How can a binder grip a largely helical surface where charged side chains lie among aromatic and aliphatic ones? Covering the oily patches risks stripping water from nearby charges, which then need polar partners. The target here is a phage XkdN-like protein, possibly just one domain of it, and the binder is a nanobody. All structures and binding effects below are computed, not measured.

Target: MQEAFYKENAKAFRERECSIAPRFQRDGKEMLWKIRAISQAENAEIWKKSGEDPKRYESMVLAASVVFPDLKGADLQDSYGVMGAENLLEKMLTAGEFASLQEAVEAVNQ

Starting nanobody: QVQLVESGGGLVQAGGSLRLSCAASGFTVSKNSMYWYRQAPGKEREWVAAIIIPVNLTRYADSVKGRFTISRDNAKNTVYLQMNSLKPEDTAVYYCNVLLYSDEHGRHDYWGQGTQVTVSA

Backbone model:
């Protein structure tokens, strides 16, 4: 039925909580990350903002996919001495944690 | 241990086709974004094509869009660049590239040795 394609009858974009970096904890419990899928409109906008540089584009997509923690938070960025959500991820995460984030983002966009 | 080995370059007449291969070792092609670049004599290296994994999309430079296709064979851990409708302006050394993160080196680009493509008029 055509109505199955109406916005109100479709499921929302995929979002999931996942373990990215267990060393970030509160009260001895790991803080899970919240990762979301991006829309085609967001994807196209990010490509343009990247200056059509594929490596910058990939970093921007990763940063845009993170709902929590808030990578745009000024206090969080200041604590690592960086400006920008993309730069924050590179300073904040180990290589293994960064790879875990990449896998999580790929999974939600499938 | 990361290695990228390009092959398939050669001399071809304008309008012809070539398929480049990039055999990868030391990392998994299916889990990493992969890139092709090229460098013509006297010019800076320029990006040509990419497979971008977090969104599973391919992207191309405007100069090759519609003529070149990037693909991969995950079982062979290999990336390809199919080049059709070749022009003399496509003459360059073509490089396969991956950007990996490691605790030892941080964010680091790895490059193959390159393969020469020459397109005669």
């Amino acid at each position: 039925m055509q109505e199955a394609f109406y916005k109100e009858n479709a499921k929302a974009f995929r979002e999931r909580e996942c373990s990215i970096a267990p060393r970030f904890q509160r009260d001895g419990k790991e803080m899970l990350w919240k990762i979301r899928a991006i829309s085609q409109a967001e994807n196209a906008e990010i490509w343009k903002k990247s200056g059509e540089d594929p490596k910058r584009y990939e970093s921007m997509v990763l940063a845009a996919s993170v709902v929590f923690p808030d990578l745009k938070g000024a206090d969080l960025q200041d604590s690592y001495g960086v400006m920008g959500a993309e730069n924050l991820l590179e300073k904040m995460l180990t290589a293994g944690e960064f790879a875990s984030l990449q896998e999580a983002v790929e999974a939600v966009n499938q | 241990q990361v290695q990228l080995v390009e092959s398939g370059g050669g001399l071809v007449q304008a309008g012809g086709s070539l398929r480049l291969s990039c055999a990868a070792s030391g990392f998994t092609v299916s889990k990493n974004s992969m890139y092709w670049y090229r460098q013509a004599p006297g010019k800076e290296r320029e990006w040509v094509a990419a497979i971008i994994i977090p969104v599973n999309l391919t992207r191309y430079a405007d100069s090759v869009k519609g003529r070149f296709t990037i693909s991969r064979d995950n079982a062979k851990n290999t990336v390809y660049l199919q080049m059709n409708s070749l022009k003399p302006e496509d003459t360059a050394v073509y490089y396969c590239n991956v950007l990996l993160y490691s605790d030892e080196h941080g964010r680091h680009d790895y490059w193959g040795q390159g393969t020469q493509v020459t397109v005669s008029a």

Numbering runs sequentially along each chain, not by an antibody scheme. Each step alters the parent, meaning the best design so far.

What does Asn56His do in the nanobody's CDR2? The predicted effect is positive. Asparagine has no lasting contact, whereas histidine hydrogen-bonds to the backbone of target Glu106 and lies against Glu106, Asn109 and Gln110. Its polar ring seems well suited to this helix end, and His56 joins the parent.

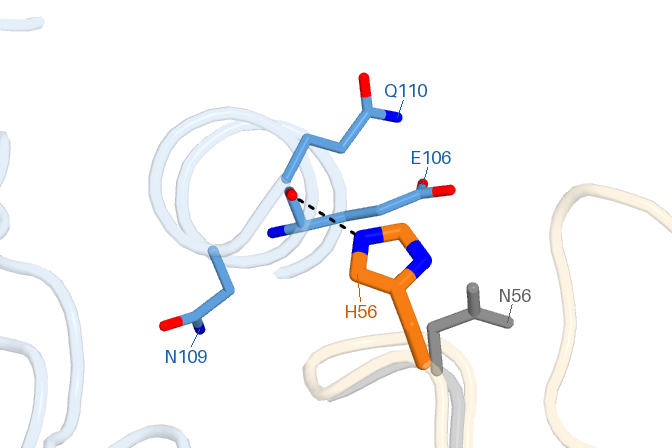
Asn56His by target Glu106, Asn109 and Gln110, with the old side chain gray, the new one orange and target residues blue. Here and below, any dashes link polar atoms that lie close in one sampled model; the text follows the consensus of the predictions, so the two can differ.

How does Ser33Thr + Ile52Leu + Asp109Ala, one change per CDR, fare? It is much less likely to bind, by the model, which cannot place it reliably. In the parent, Ser33 hydrogen-bonds to target Glu58, Ile52 rests on Tyr57 and Glu58, and Asp109 pairs with Lys55. Alanine cannot make that salt bridge, but this step cannot apportion blame.

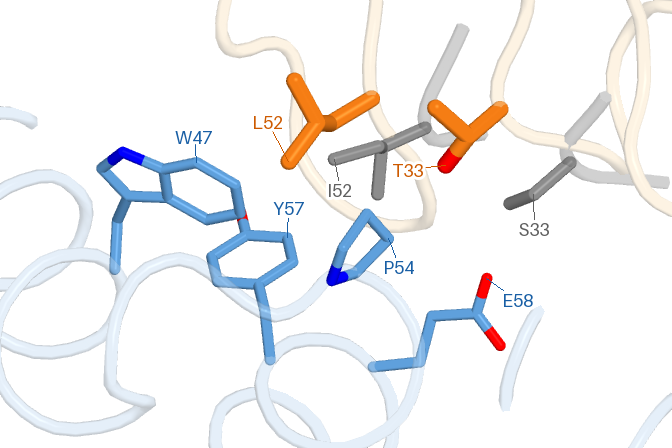
Ile52Leu and Ser33Thr by target Trp47, Pro54, Tyr57 and Glu58.

What about Tyr101Glu in CDR3? It is predicted to bind worse. Glutamate still touches target Ala95 and Phe98 but gives up tyrosine's hydrogen bond and packing with Glu90. Although nanobody Arg107 now reaches Phe98, setting one carboxylate near another probably costs more.

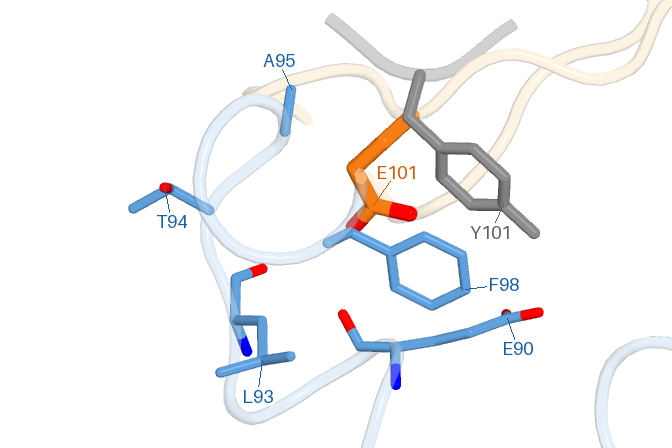
Tyr101Glu by target Glu90, Ala95 and Phe98.

What follows from Ser33Gly + Ile53Leu + Leu57Ile? The modelled interface deteriorates sharply. Gly33 loses the hydrogen bond to target Glu58, Leu53 only grazes Glu106 where isoleucine packed, and nanobody Pro54 loses its backbone hydrogen bond to Asn109. Ile57, in CDR2, settles against target Tyr57, apparently too little compensation.

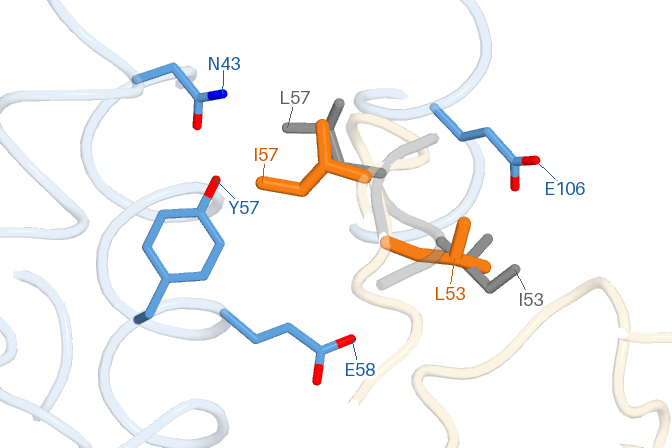
Ile53Leu and Leu57Ile by target Asn43, Tyr57, Glu58 and Glu106.

What happens with Val55Ser + Asn97Val + Tyr101Phe? The predicted effect is strongly negative, and no dependable binding mode emerges. The changes remove the groups that hydrogen-bond from nanobody Asn97 to target Lys55 and from Tyr101 to Glu90, while making the CDR2 contact with Tyr57 and Val61 polar. Any of these could matter.

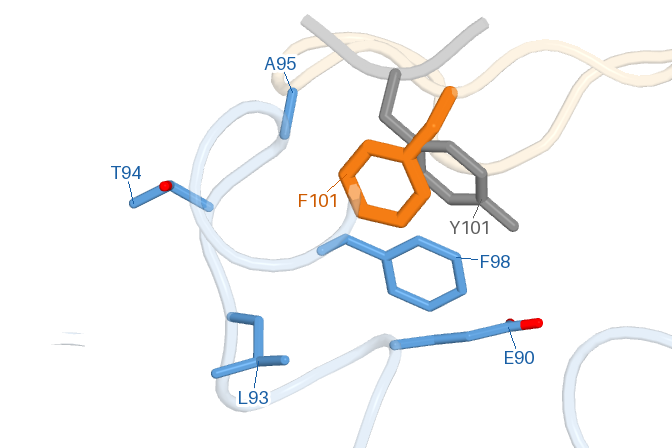
Tyr101Phe by target Glu90, Ala95 and Phe98.

How does Tyr35Asp in CDR1 compare? It is expected to reduce affinity greatly, leaving the nanobody's placement uncertain. Tyrosine covers target Pro54 and Lys55 and hydrogen-bonds to Glu58. Aspartate might seem a partner for the lysine, but it lacks the ring's reach and probably repels the glutamate.

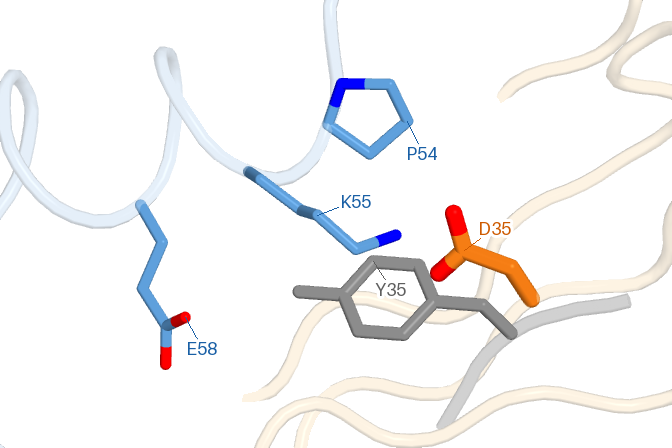
Tyr35Asp by target Pro54, Lys55 and Glu58.

What is the effect of Ser33Arg? The design is predicted to bind far worse, with no trustworthy arrangement of the partners. Arginine complements the charge of target Glu58, but may simply not fit where serine makes its hydrogen bond.

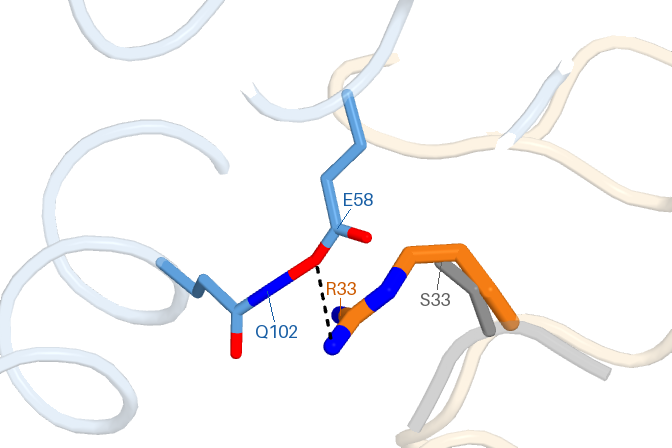
Ser33Arg by target Glu58 and Gln102.

And Ser33Asn? This too is far less likely to bind, by the model, and its docking is unresolved. An amide could replace serine as donor to target Glu58, so the result suggests that size and geometry matter as well.

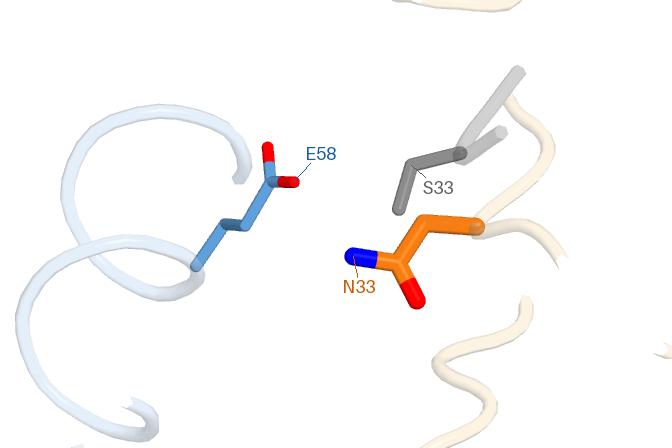
Ser33Asn by target Glu58.

What does Ser33Gly do alone? The predicted effect is again strongly negative. The hydrogen bond to target Glu58 vanishes, and CDR2 trades its hold on Glu106 and Asn109 for contacts with target Pro54 and Val61. Smallness is apparently insufficient without the hydroxyl, and this change could by itself explain the earlier Gly33 combination's result.

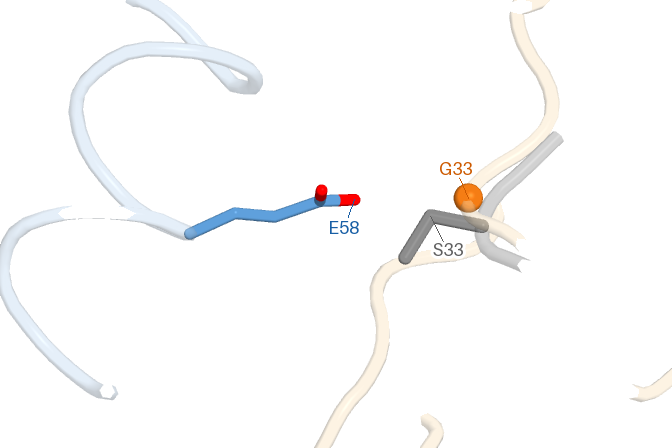
Ser33Gly by target Glu58.

Where does Ile52Leu + Arg59Pro + Asp109Asn lead? The modelled interface deteriorates, and the nanobody shifts. In CDR2, Pro59 keeps arginine's contact with target Trp47, while Leu52 leaves Glu58 for that tryptophan. The salt bridge to target Lys55 disappears, as do the hydrogen bonds from nanobody Ser33 and Tyr35 to Glu58. These losses plausibly explain the decline, though no single change can be blamed.

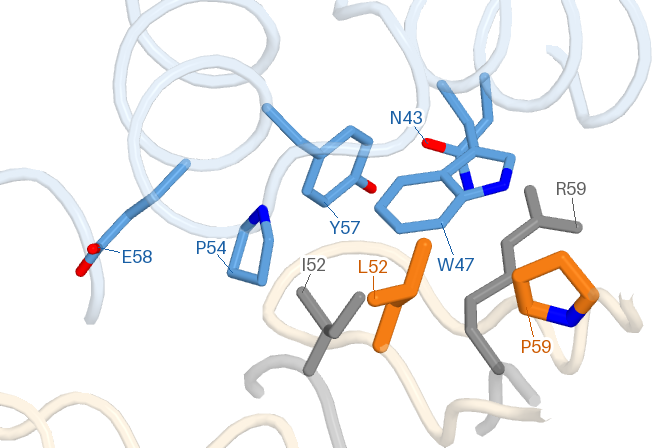
Ile52Leu and Arg59Pro by target Trp47, Tyr57 and Glu58.

What of Ile52Leu by itself? It is expected to reduce affinity severely. Leucine keeps target Tyr57 but exchanges Glu58 for Pro54, and the nanobody's own Pro54 loses its bond to Asn109. Isoleucine's branching probably helps seat CDR2. The contacts do not explain why the previous combination suffers less.

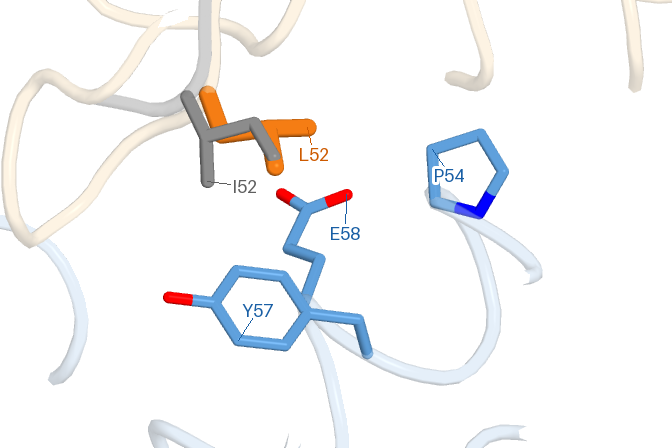
Ile52Leu by target Pro54, Tyr57 and Glu58.

How does Arg59Leu + Arg107Lys + His108Arg turn out? It is predicted to bind better and becomes the parent. Leu59 touches both target Trp47 and Tyr57, where arginine reached only the tryptophan, although nanobody Val55 lets go of Val61. In CDR3, Lys107 preserves the salt bridge to target Glu90, and position 108 still has no steady partner. Leucine against two aromatic rings is a plausible, unisolated source of the gain.

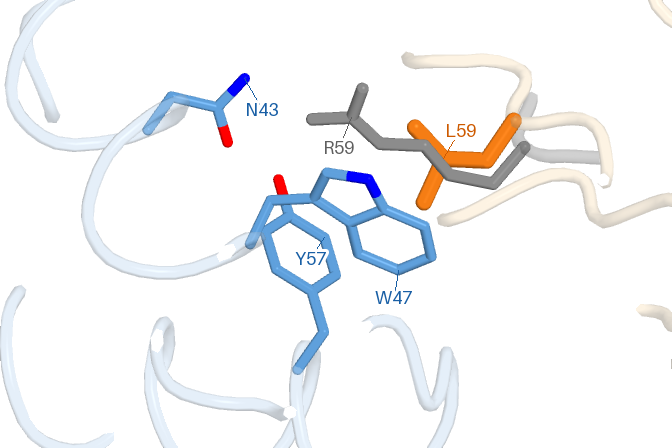
Arg59Leu by target Asn43, Trp47 and Tyr57.

What does the reversal Lys107Arg do? Predicted binding is essentially unchanged, so the parent keeps lysine. Either cation pairs with target Glu90, suggesting that the preceding gain comes from position 59, position 108 or both.

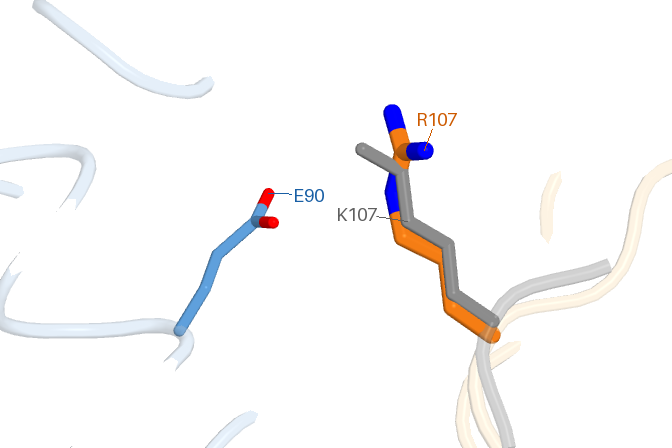
Lys107Arg by target Glu90.

What comes of Ile52Leu + Pro54Lys + His56Leu, all in CDR2? The predicted effect is negative. Leu52 retains isoleucine's partners this time. Lys54, however, touches only target Glu106, whereas proline packed against Glu58, Leu62 and Val105 and bonded through its backbone to Asn109. Leu56 loses histidine's contacts entirely. New CDR3 contacts with target Glu90 and Ala95 apparently cannot offset these losses.

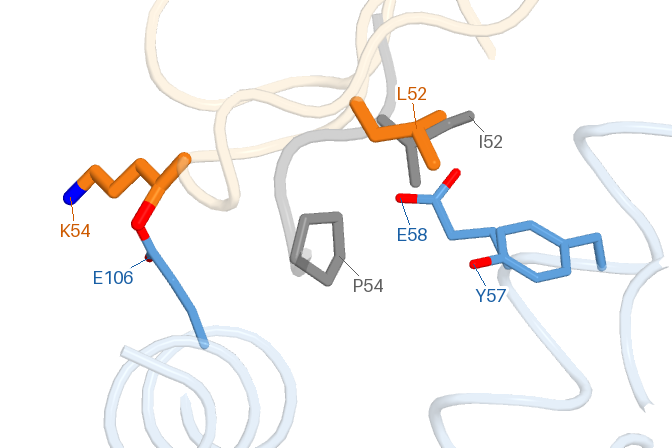
Pro54Lys and Ile52Leu by target Tyr57, Glu58 and Glu106, with the old binder laid onto the new pose.

What does Tyr101Arg bring? It is expected to enhance affinity and is carried forward. Arginine keeps tyrosine's packing against target Ala95 and Phe98 and adds a salt bridge to Glu90, though Gln102 is released and nanobody Leu99 leaves Lys55. Since glutamate here has the opposite predicted effect, charge complementarity is the likely reason.

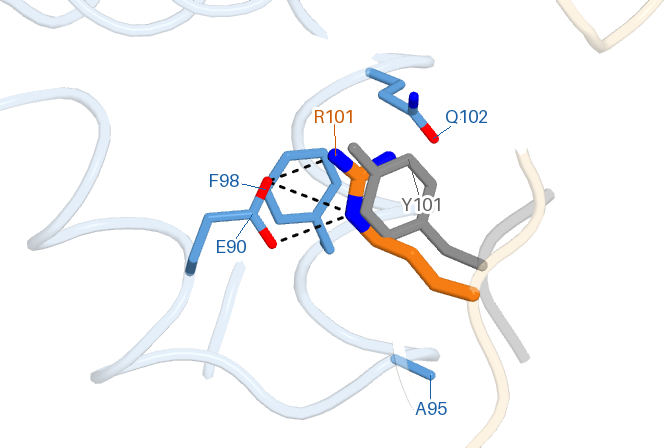
Tyr101Arg by target Glu90, Ala95, Phe98 and Gln102.

How does Tyr35Pro fare? The modelled interface deteriorates badly, so the parent stands. Proline still touches target Pro54 but loses Lys55 and the hydrogen bond to Glu58, and nanobody Tyr37 also parts from Lys55. As with aspartate, the missing ring and hydroxyl are the probable cause.

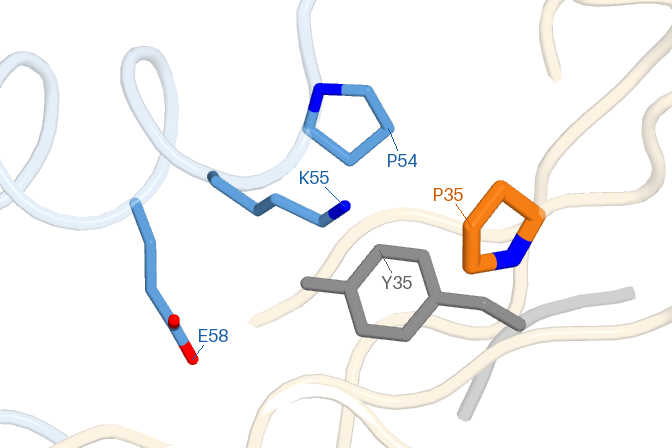
Tyr35Pro by target Pro54, Lys55 and Glu58.

The best design overall carries Asn56His + Arg59Leu + Tyr101Arg + Arg107Lys + His108Arg. It is predicted to bind far better than the start, with a confidently modelled interface.

Final nanobody: QVQLVESGGGLVQAGGSLRLSCAASGFTVSKNSMYWYRQAPGKEREWVAAIIIPVHLTLYADSVKGRFTISRDNAKNTVYLQMNSLKPEDTAVYYCNVLLRSDEHGKRDYWGQGTQVTVSA

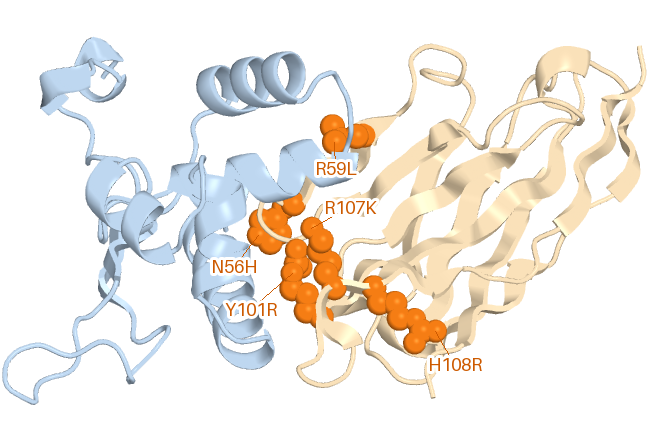
The whole final complex, with the target pale blue, the binder pale orange and side chains that differ from the start as orange spheres.

The predictions favor a closely fitted core around target Glu58, with serine's small hydroxyl at nanobody position 33, tyrosine at 35 and isoleucine at 52. Further along CDR2, they favor histidine at 56 against the target's helix end and, less certainly, proline at 54 and leucine at 59, the latter on target Trp47 and Tyr57. Target Glu90 is best met by cations: arginine at 101, and lysine or arginine at 107. Nanobody Asn97 and Asp109 supply polar partners for target Lys55, though neither is tested alone. The predictions argue against an acid at 101, removing the ring at 35, enlarging or deleting the side chain at 33, and treating leucine as interchangeable with isoleucine at 52.